Designing a minibinder for a MerR-family regulator

One arginine stands near the middle of this site, with two more along the same helix, so a strongly positive patch lies beside a greasy strand. The target is a bacterial regulatory protein of the MerR family, from Pseudomonadota.

Target sequence: MNNLTVLTGIIVEENDCFTLAELSRACDMPAEWILALVEEGVIEPVGSEDGHWQFSGRCLRRVRIIQRLESDLGLNLAGAALALELLEEVESLRNRIAVLER

That arginine is the target's Arg64, and its companions are Arg61 and Arg68. The exposed strand runs from Leu7 to Ile11, and acidic Glu13 and Glu22 lie nearby. The binder is a minibinder of 66 residues.

Starting design, the first incumbent: SFYDDLEELLRQFREIKRNEKDPDEIERKLRERYDEFARKYPGRAELEILRVGKRVIAFLWVKENN

Here is the predicted structure of the unmutated complex.
């Protein structure tokens, strides 16, 4: 059985805006792959500018976590998306426990 | 504590990115601050630098401990 370590990805640019092209380049993935994440509901654009979608740095964070889940664990997109949601829930619960144990 | 020092590291990352324009200098300073942090907490984090044009993004991977 693998000895899995829980990883949290952090960037300071959470409120920055990225175009689809910038997100594609930052993740080194085709724009089509990024759009598949939108279709799956993993990320959503925060708005549009001149008819072009804008994504927050939170979207970049989630995409990079998905990529790592796919590469490290061999998950397909749906599995990686589910794992991401569960990891975020674990982080939330751990924070609540830390507050209560103070 | 680890989380207090982590918050300070992130504050320093924000300051570097606000004050520097040269992507190479940004990356150098980000790595320098991360290296100082990593020496204090070996094995607790990883740094990944992402470059998109002039954007330099420090993606910090943190390992959770019980």
């Amino acid at each position: 059985m693998n000895n899995l370590t829980v990883l949290t990805g952090i960037i300071v640019e959470e409120n920055d805006c990225f175009t689809l092209a910038e997100l594609s380049r930052a993740c080194d993935m085709p724009a089509e792959w990024i759009l598949a994440l939108v279709e799956e509901g993993v990320i959503e654009p925060v708005g549009s500018e001149d008819g072009h979608w804008q994504f927050s740095g939170r979207c970049l964070r989630r995409v990079r976590i998905i990529q790592r889940l796919e590469s490290d664990l061999g998950l397909n997109l749906a599995g990686a998306a589910l794992a991401l949601e569960l990891l975020e829930e674990v982080e939330s619960l751990r924070n609540r426990i830390a507050v209560l144990e103070r | 504590s680890f989380y207090d020092d982590l918050e300070e590291l992130l504050r320093q990352f924000r300051e570097i990115k606000r004050n520097e324009k040269d992507p190479d200098e940004i990356e150098r300073k980000l790595r320098e601050r991360y290296d100082e942090f990593a020496r204090k907490y070996p094995g607790r984090a990883e740094l990944e630098i992402l470059r998109v044009g002039k954007r330099v993004i420090a993606f910090l991977w943190v390992k959770e401990n019980n």

In the starting model, binder strand 2 pairs with the target's strand through the backbones of Leu60 and Val62, and Glu64 just beyond pairs with Val6. Binder Glu48 and Glu46 form salt bridges with Arg64 and Arg68, Lys17 with Glu13, and Arg55 with Glu22. Structures and changes in binding alike are a computational model's predictions; nobody has observed them in an experiment.

Each candidate below is compared with the incumbent of the moment. Try guessing before reading the answer.

1. On helix 1, what does the swap F13Y do?
Prediction: a loss in affinity, so the incumbent stays. Phe13 makes only slight contact with the target's Val12, while Tyr13 rests firmly against it. Elsewhere, binder Phe59 leaves Gly9 and gains Leu60. The local contact improves, so the contacts don't explain the loss.

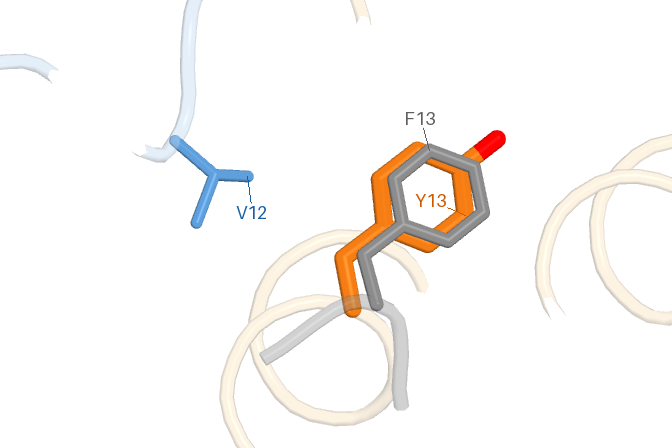
Close-up of F13Y beside the target's Val12, with the old side chain gray, the new one orange and the target's residues blue. Dashes in these pictures mark polar contacts in a single prediction; only those that persist from model to model count as bonds in the text.

2. How does the incumbent take L50Q/R55H/L60S, three swaps across its two strands?
Prediction: affinity drops by a large margin, and the incumbent stays. Arg55 gives up its salt bridge with Glu22 and its H-bond to the backbone of Cys17; His55 keeps only the contact with Phe18. Gln50 gains H-bonds to Arg64 and the backbone of Ala26, and Ser60 keeps the backbone pairing with Ile10. A likely factor is the lost charge pair at 55, but the swaps aren't separated.

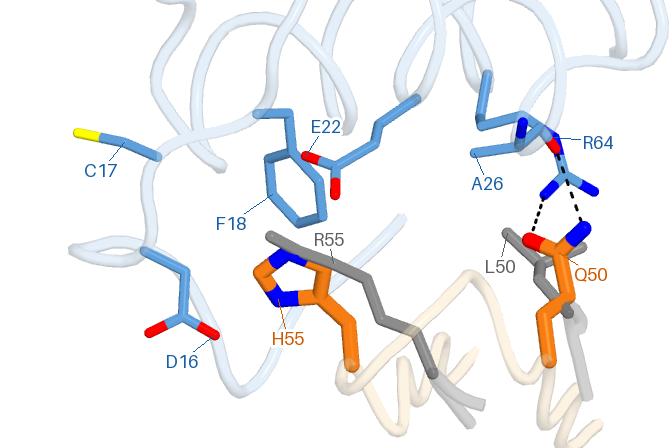
Close-up of R55H and L50Q, with target residues including Cys17, Phe18, Glu22, Ala26 and Arg64.

3. Near the chain's end, does N65R matter?
Prediction: essentially no change, and the incumbent stays. Neither Asn65 nor Arg65 holds a lasting contact with the target, which fits the flat result.

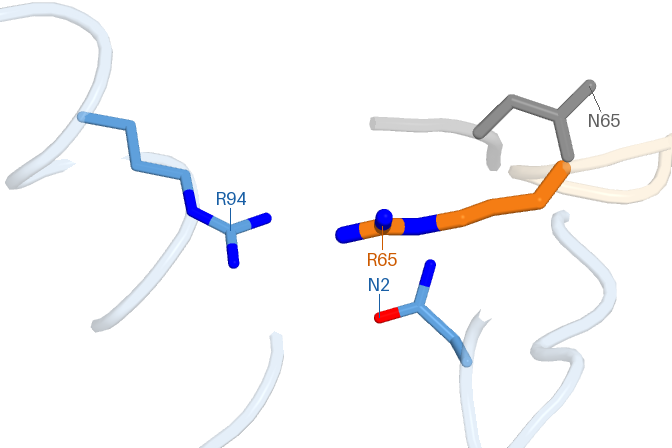
Close-up of N65R, with the target's Asn2 and Arg94.

4. What follows from E64W, in the loop just after strand 2?
Prediction: a gain in affinity, and E64W joins the incumbent. Glu64 has a salt bridge with Arg94 and an H-bond to Thr8. Trp64 gives these up but keeps the backbone pairing with Val6, spreads over Val6, Thr8, Leu87 and Glu88, and makes an H-bond to the backbone of Leu87. The broad aromatic ring probably suits this largely greasy pocket better than a small charged group.

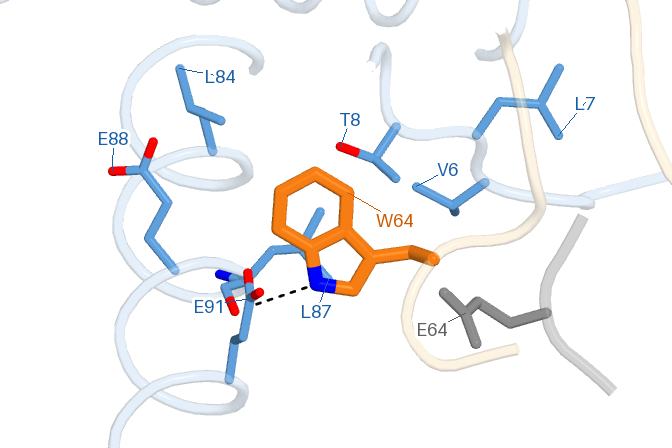
Close-up of E64W, the old binder laid onto the new pose, with target residues including Val6, Thr8, Leu87 and Glu88.

5. Can A45V/K54G/L60F, two loop swaps and one on strand 2, improve the incumbent?
Prediction: a loss, so nothing is carried forward. Positions 45 and 54 don't meet the target before or after, and Phe60 keeps the backbone pairing with Ile10. Phe59 loses Gly9, while Phe13 gains Glu13 and Val52 gains Phe18. These mixed contacts leave the result largely unexplained.

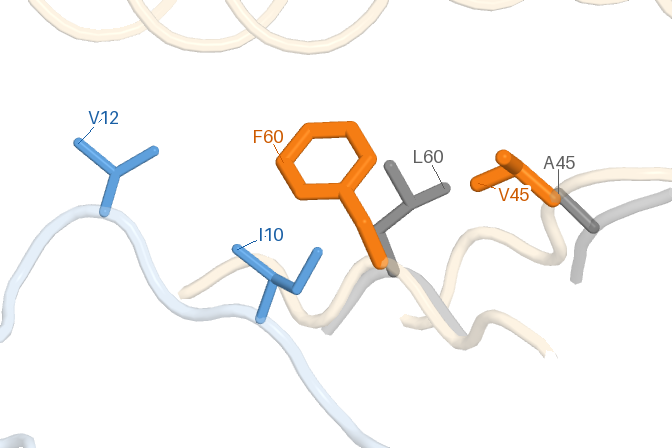
Close-up of L60F and A45V, with the target's Ile10 and Val12.

6. What if F13Y returns alongside two others, as F13Y/A45V/N65R?
Prediction: a large loss in affinity; the incumbent stays. Tyr13 again settles against Val12, and position 45 remains clear of the target. Asn65, which now has an H-bond to Arg94, loses it on becoming arginine. Arg14 also leaves Val12, and Trp64 leaves Leu87. Those losses fit the direction, though new contacts form elsewhere and no single swap can be blamed.

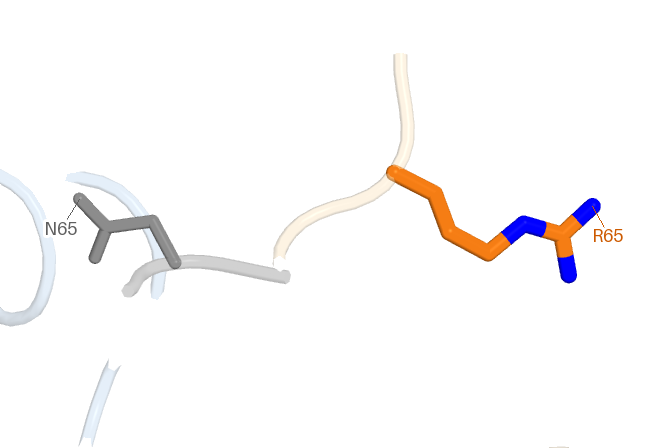
Close-up of N65R, the old binder laid onto the new pose, with no target residue close enough to be drawn.

7. How does R14E/R55K/K63I fare, with one swap on helix 1 and two on strand 2?
Prediction: affinity decreases sharply, and the incumbent stays. Lys55 keeps every listed contact of Arg55, including the salt bridge with Glu22. Glu14 nearly loses Val12, and Ile63 leaves Thr5 and Leu7. Leu10, Phe59 and Trp64 each lose a contact too. The thinner interface probably contributes, but the three swaps can't be ranked.

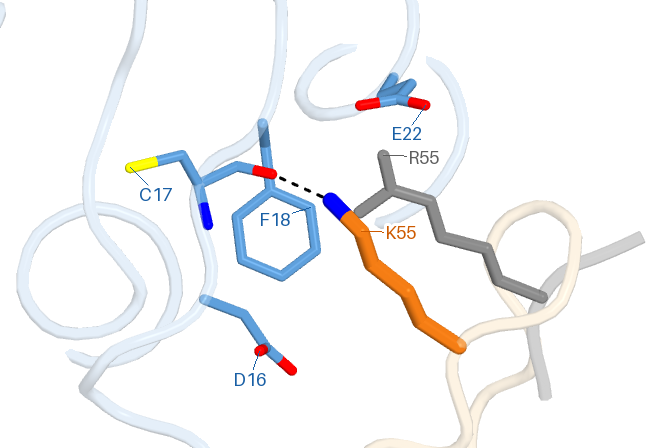
Close-up of R55K, with the target's Asp16, Cys17, Phe18 and Glu22.

8. Does a slightly larger side chain help on strand 2, in V62I?
Prediction: affinity holds level, so the incumbent stays. Ile62 keeps the backbone pairing with Thr8 and adds side-chain contact with Thr8 and Ile10, while Trp64 gains Arg94. The extra greasy contact seems to bring no net benefit.

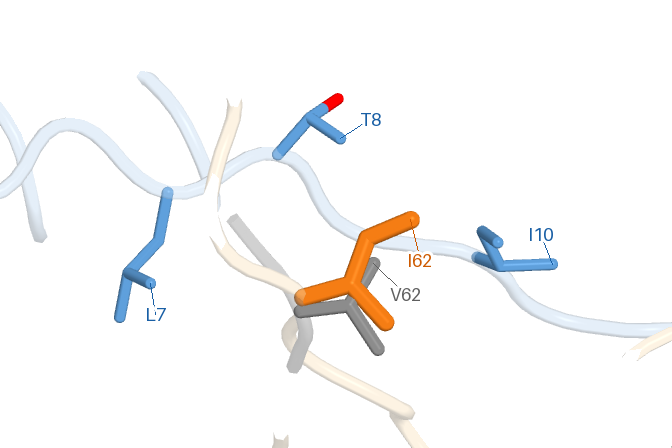
Close-up of V62I, with the target's Leu7, Thr8 and Ile10.

9. What do F13Y/L60F/K63D do together?
Prediction: affinity increases, and all three swaps join the incumbent. Tyr13 now touches Val12 and Glu13 and forms an H-bond to Glu13. Phe60 keeps its backbone pairing and adds side-chain contact with Ile10. Asp63 keeps only traces of the contact Lys63 has with Thr5 and Leu7. The tyrosine's polar hydroxyl may help beside Glu13, but F13Y alone is predicted to lose, so the credit belongs to the set.

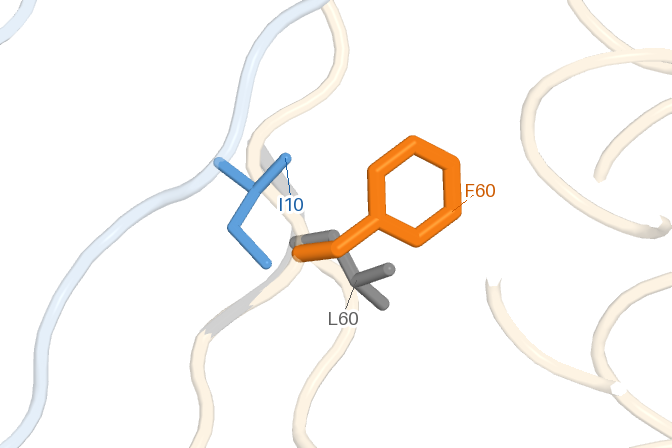
Close-up of L60F, with the target's Ile10.

10. Will strand swaps E48K/A58V/F60R be tolerated?
Prediction: a severe loss, leaving the incumbent in place. The model finds no reliable placement for this candidate, so its new contacts can't be read. At stake are Glu48's salt bridge with Arg64, Ala58's light touch on Ile10, Ile11 and Glu13, and Phe60's contact with Ile10. Lysine at 48 would bring like charges together, a plausible part of the problem.

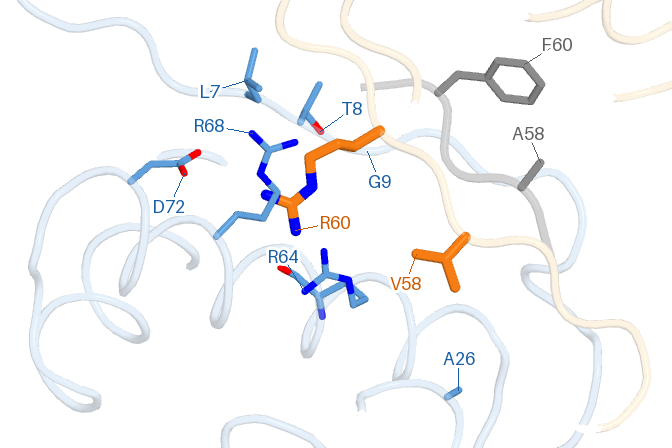
Close-up of F60R and A58V, the variant laid onto the earlier design's pose, with target residues including Thr8, Gly9, Arg64 and Arg68.

11. Can one greasy residue stand in for another, in V56I/I57L/F60L?
Prediction: a large loss; the incumbent stays. Ile56 keeps Val56's faint contact with Glu13. Leu57 holds Glu13 and Phe18 but loses the target's Leu60. The binder's own Leu60 keeps its backbone pairing, yet its side chain leaves Ile10. Tyr13 also loses Glu13. Several new contacts don't make up for this, and shape may matter as well as greasiness.

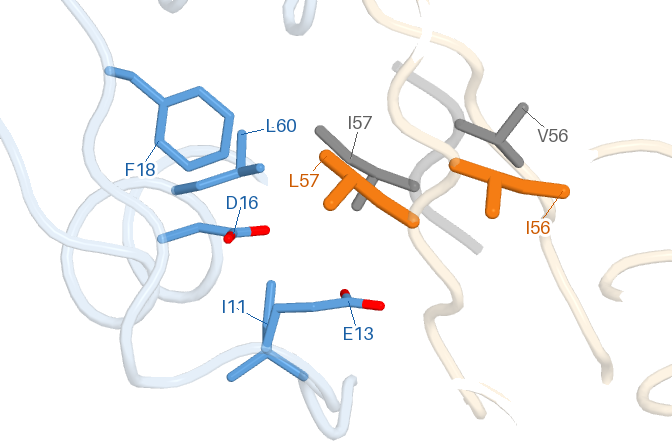
Close-up of I57L and V56I, with target residues including Glu13, Phe18 and Leu60.

12. What happens with Y13F/A58Q/N65P?
Prediction: affinity falls a long way, and the incumbent stays. Phe13 loses Val12, Glu13 and the H-bond, while Pro65 loses the H-bond to Arg94. Gln58 still only grazes the target. Ile57, Phe60 and the backbone of Trp64 lose contacts as well. Phenylalanine has no hydroxyl to offer Glu13, which may contribute, but the set hides each swap's share.

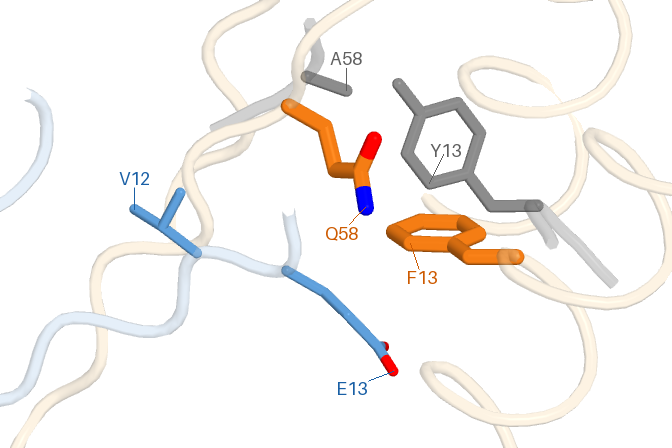
Close-up of A58Q and Y13F, with the target's Val12 and Glu13.

13. Can the charges on strand 1 be reversed, in E46R/E48K/A58P?
Prediction: a very large loss, so the incumbent stays. Again the model offers no dependable pose. The incumbent's Glu46 and Glu48 form salt bridges with Arg68 and Arg64, and Ala58 lies lightly against the strand. Positive side chains would probably repel those arginines, though the proline could also contribute.

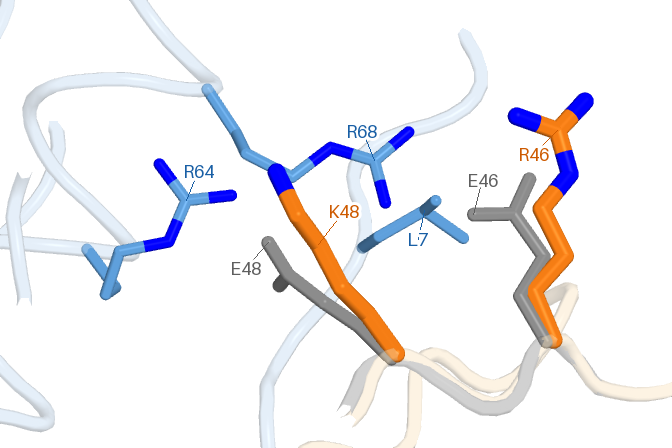
Close-up of E46R and E48K, the variant laid onto the earlier design's pose, with the target's Leu7, Arg64 and Arg68.

14. How much rests on one helix 1 lysine, tested by K17N?
Prediction: a large loss from this swap alone; the incumbent stays. Lys17 forms a salt bridge with Glu13, whereas Asn17 holds nothing on the target. Tyr13, Phe60 and Trp64 each lose a contact too. Asparagine is shorter and uncharged, so it probably can't replace the lysine here.

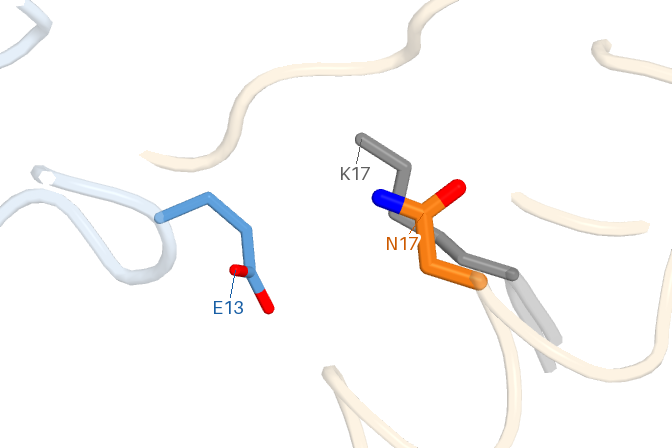
Close-up of K17N, with the target's Glu13.

15. On helix 2, does D35E register?
Prediction: no real change, and the incumbent stays. Both side chains are acidic and neither meets the target, in keeping with the result.

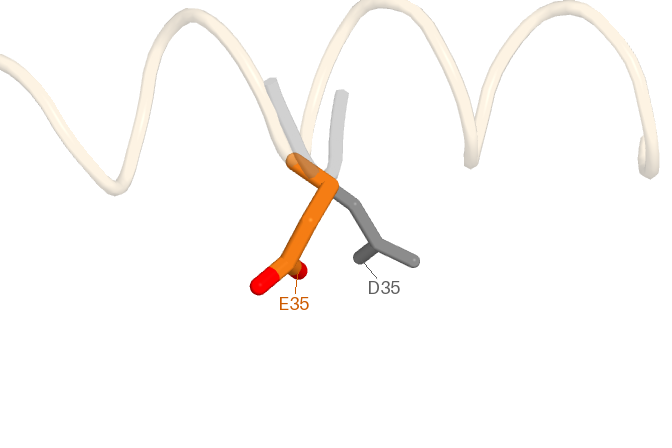
Close-up of D35E, with no target residue close enough to be drawn.

16. Is Y13R/A58Q/N65E an improvement?
Prediction: a steep loss, and the incumbent stays. No trustworthy pose emerges, so only the old contacts can be described: Tyr13 with Val12 and Glu13, Ala58 lightly on the strand, and Asn65 with Arg94. Arginine could in principle pair with Glu13, so charge alone doesn't explain the outcome.

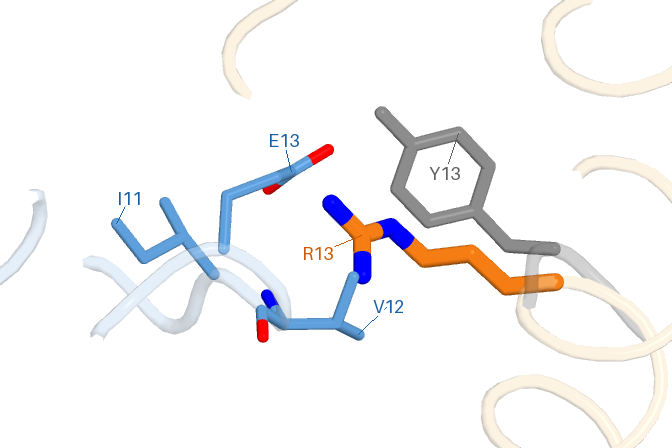
Close-up of Y13R, the variant laid onto the earlier design's pose, with the target's Ile11, Val12 and Glu13.

17. What becomes of the incumbent under L10I/Y13A/W64M?
Prediction: a loss, so the incumbent stays. The binder's Ile10 keeps the target's Ile10 but leaves Val12. Ala13 keeps Val12 and loses Glu13. Met64 holds Thr8 and a backbone H-bond to Arg94, but loses its backbone pairing with Val6 and its contacts with Val6, Ile65 and Leu87. Losing two aromatic side chains probably hurts, though their shares are unknown.

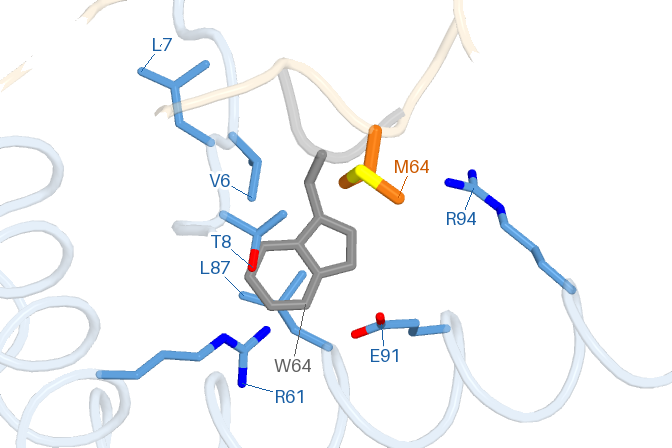
Close-up of W64M, with target residues including Val6, Thr8, Leu87 and Arg94.

18. And D35E/A45V/N65R, all away from the core of the interface?
Prediction: a gain, and all three swaps join the incumbent. Positions 35 and 45 still don't meet the target, and Arg65 trades Asn65's H-bond for a faint touch on Arg94. Val62 gains Ile10 and Trp64 gains Val90, but Trp64 loses Thr8 and Ile65, and Phe59 loses Gly9. The contacts don't explain the gain.

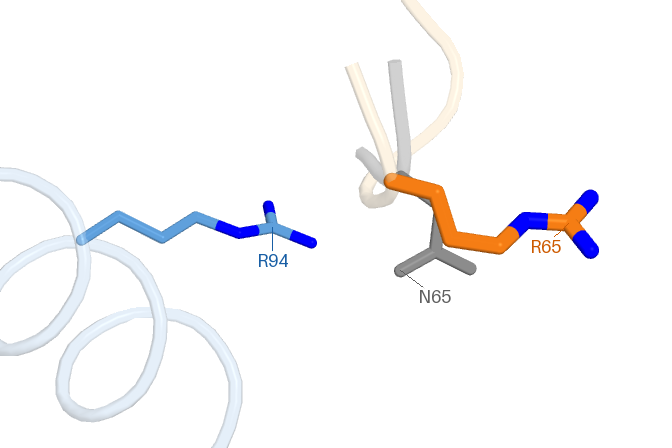
Close-up of N65R, with the target's Arg94.

19. Do L50K/F60L/W64L suit the strands and the loop?
Prediction: a large loss, and the incumbent stays. Lys50 leaves Arg64 for a salt bridge with Asp28. The binder's Leu60 loses side-chain contact with Ile10, and Leu64 keeps only a trace of Val6, losing Leu87, Val90 and its backbone H-bonds. Leucine probably covers too little surface to replace tryptophan, but the set prevents a firm assignment.

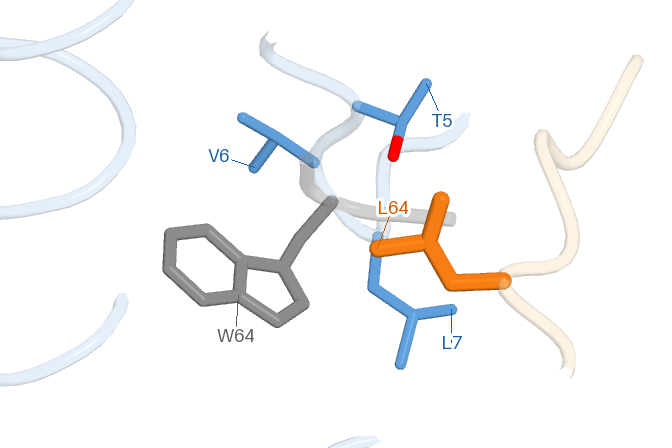
Close-up of W64L, the old binder laid onto the new pose, with the target's Thr5, Val6 and Leu7.

The overall best is candidate 18, which carries F13Y/D35E/A45V/L60F/K63D/E64W/N65R relative to the start. Its predicted affinity is far higher than the starting design's.

Final design: SFYDDLEELLRQYREIKRNEKDPDEIERKLRERYEEFARKYPGRVELEILRVGKRVIAFFWVDWRN

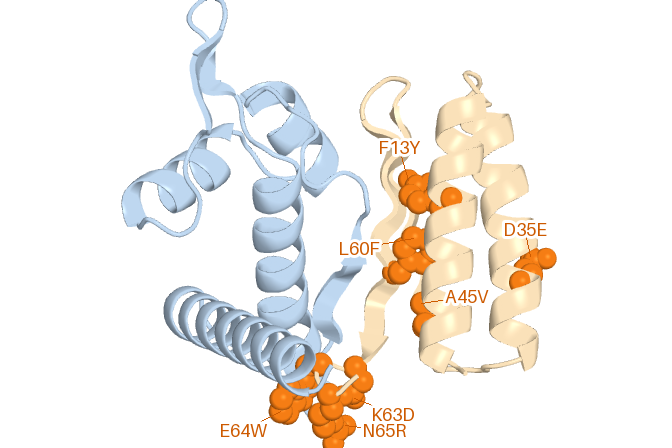
The whole final complex, with the target pale blue, the binder pale orange and the side chains that differ from the start shown as orange spheres.

What this target wants from a binder

The predictions favor matching charge with opposite charge. Lys17 facing Glu13 has the clearest support, because K17N loses heavily on its own. Glu46 and Glu48 suit Arg68 and Arg64; reversing them fails, though only in sets. Arg55 is best kept for Glu22 and Phe18, with the caution that Lys55 keeps the same contacts within a losing set.

They also favor a broad aromatic at 64, against Val6, Leu87 and Val90. E64W gains alone, while methionine and leucine sit in losing sets. Phe60 against Ile10 and Tyr13 beside Val12 and Glu13 belong to the best design, but both depend on context: each swap also appears in losing candidates. Leu10, Leu50 and Ile57 look worth keeping as greasy contacts, and Ala58 as a small one, on evidence from sets alone.

Positions 35, 62 and 65 tolerate the single swaps D35E, V62I and N65R. What to avoid, on these predictions, is positive charge facing the arginine patch, loss of the lysine at 17, and a smaller side chain in place of Trp64.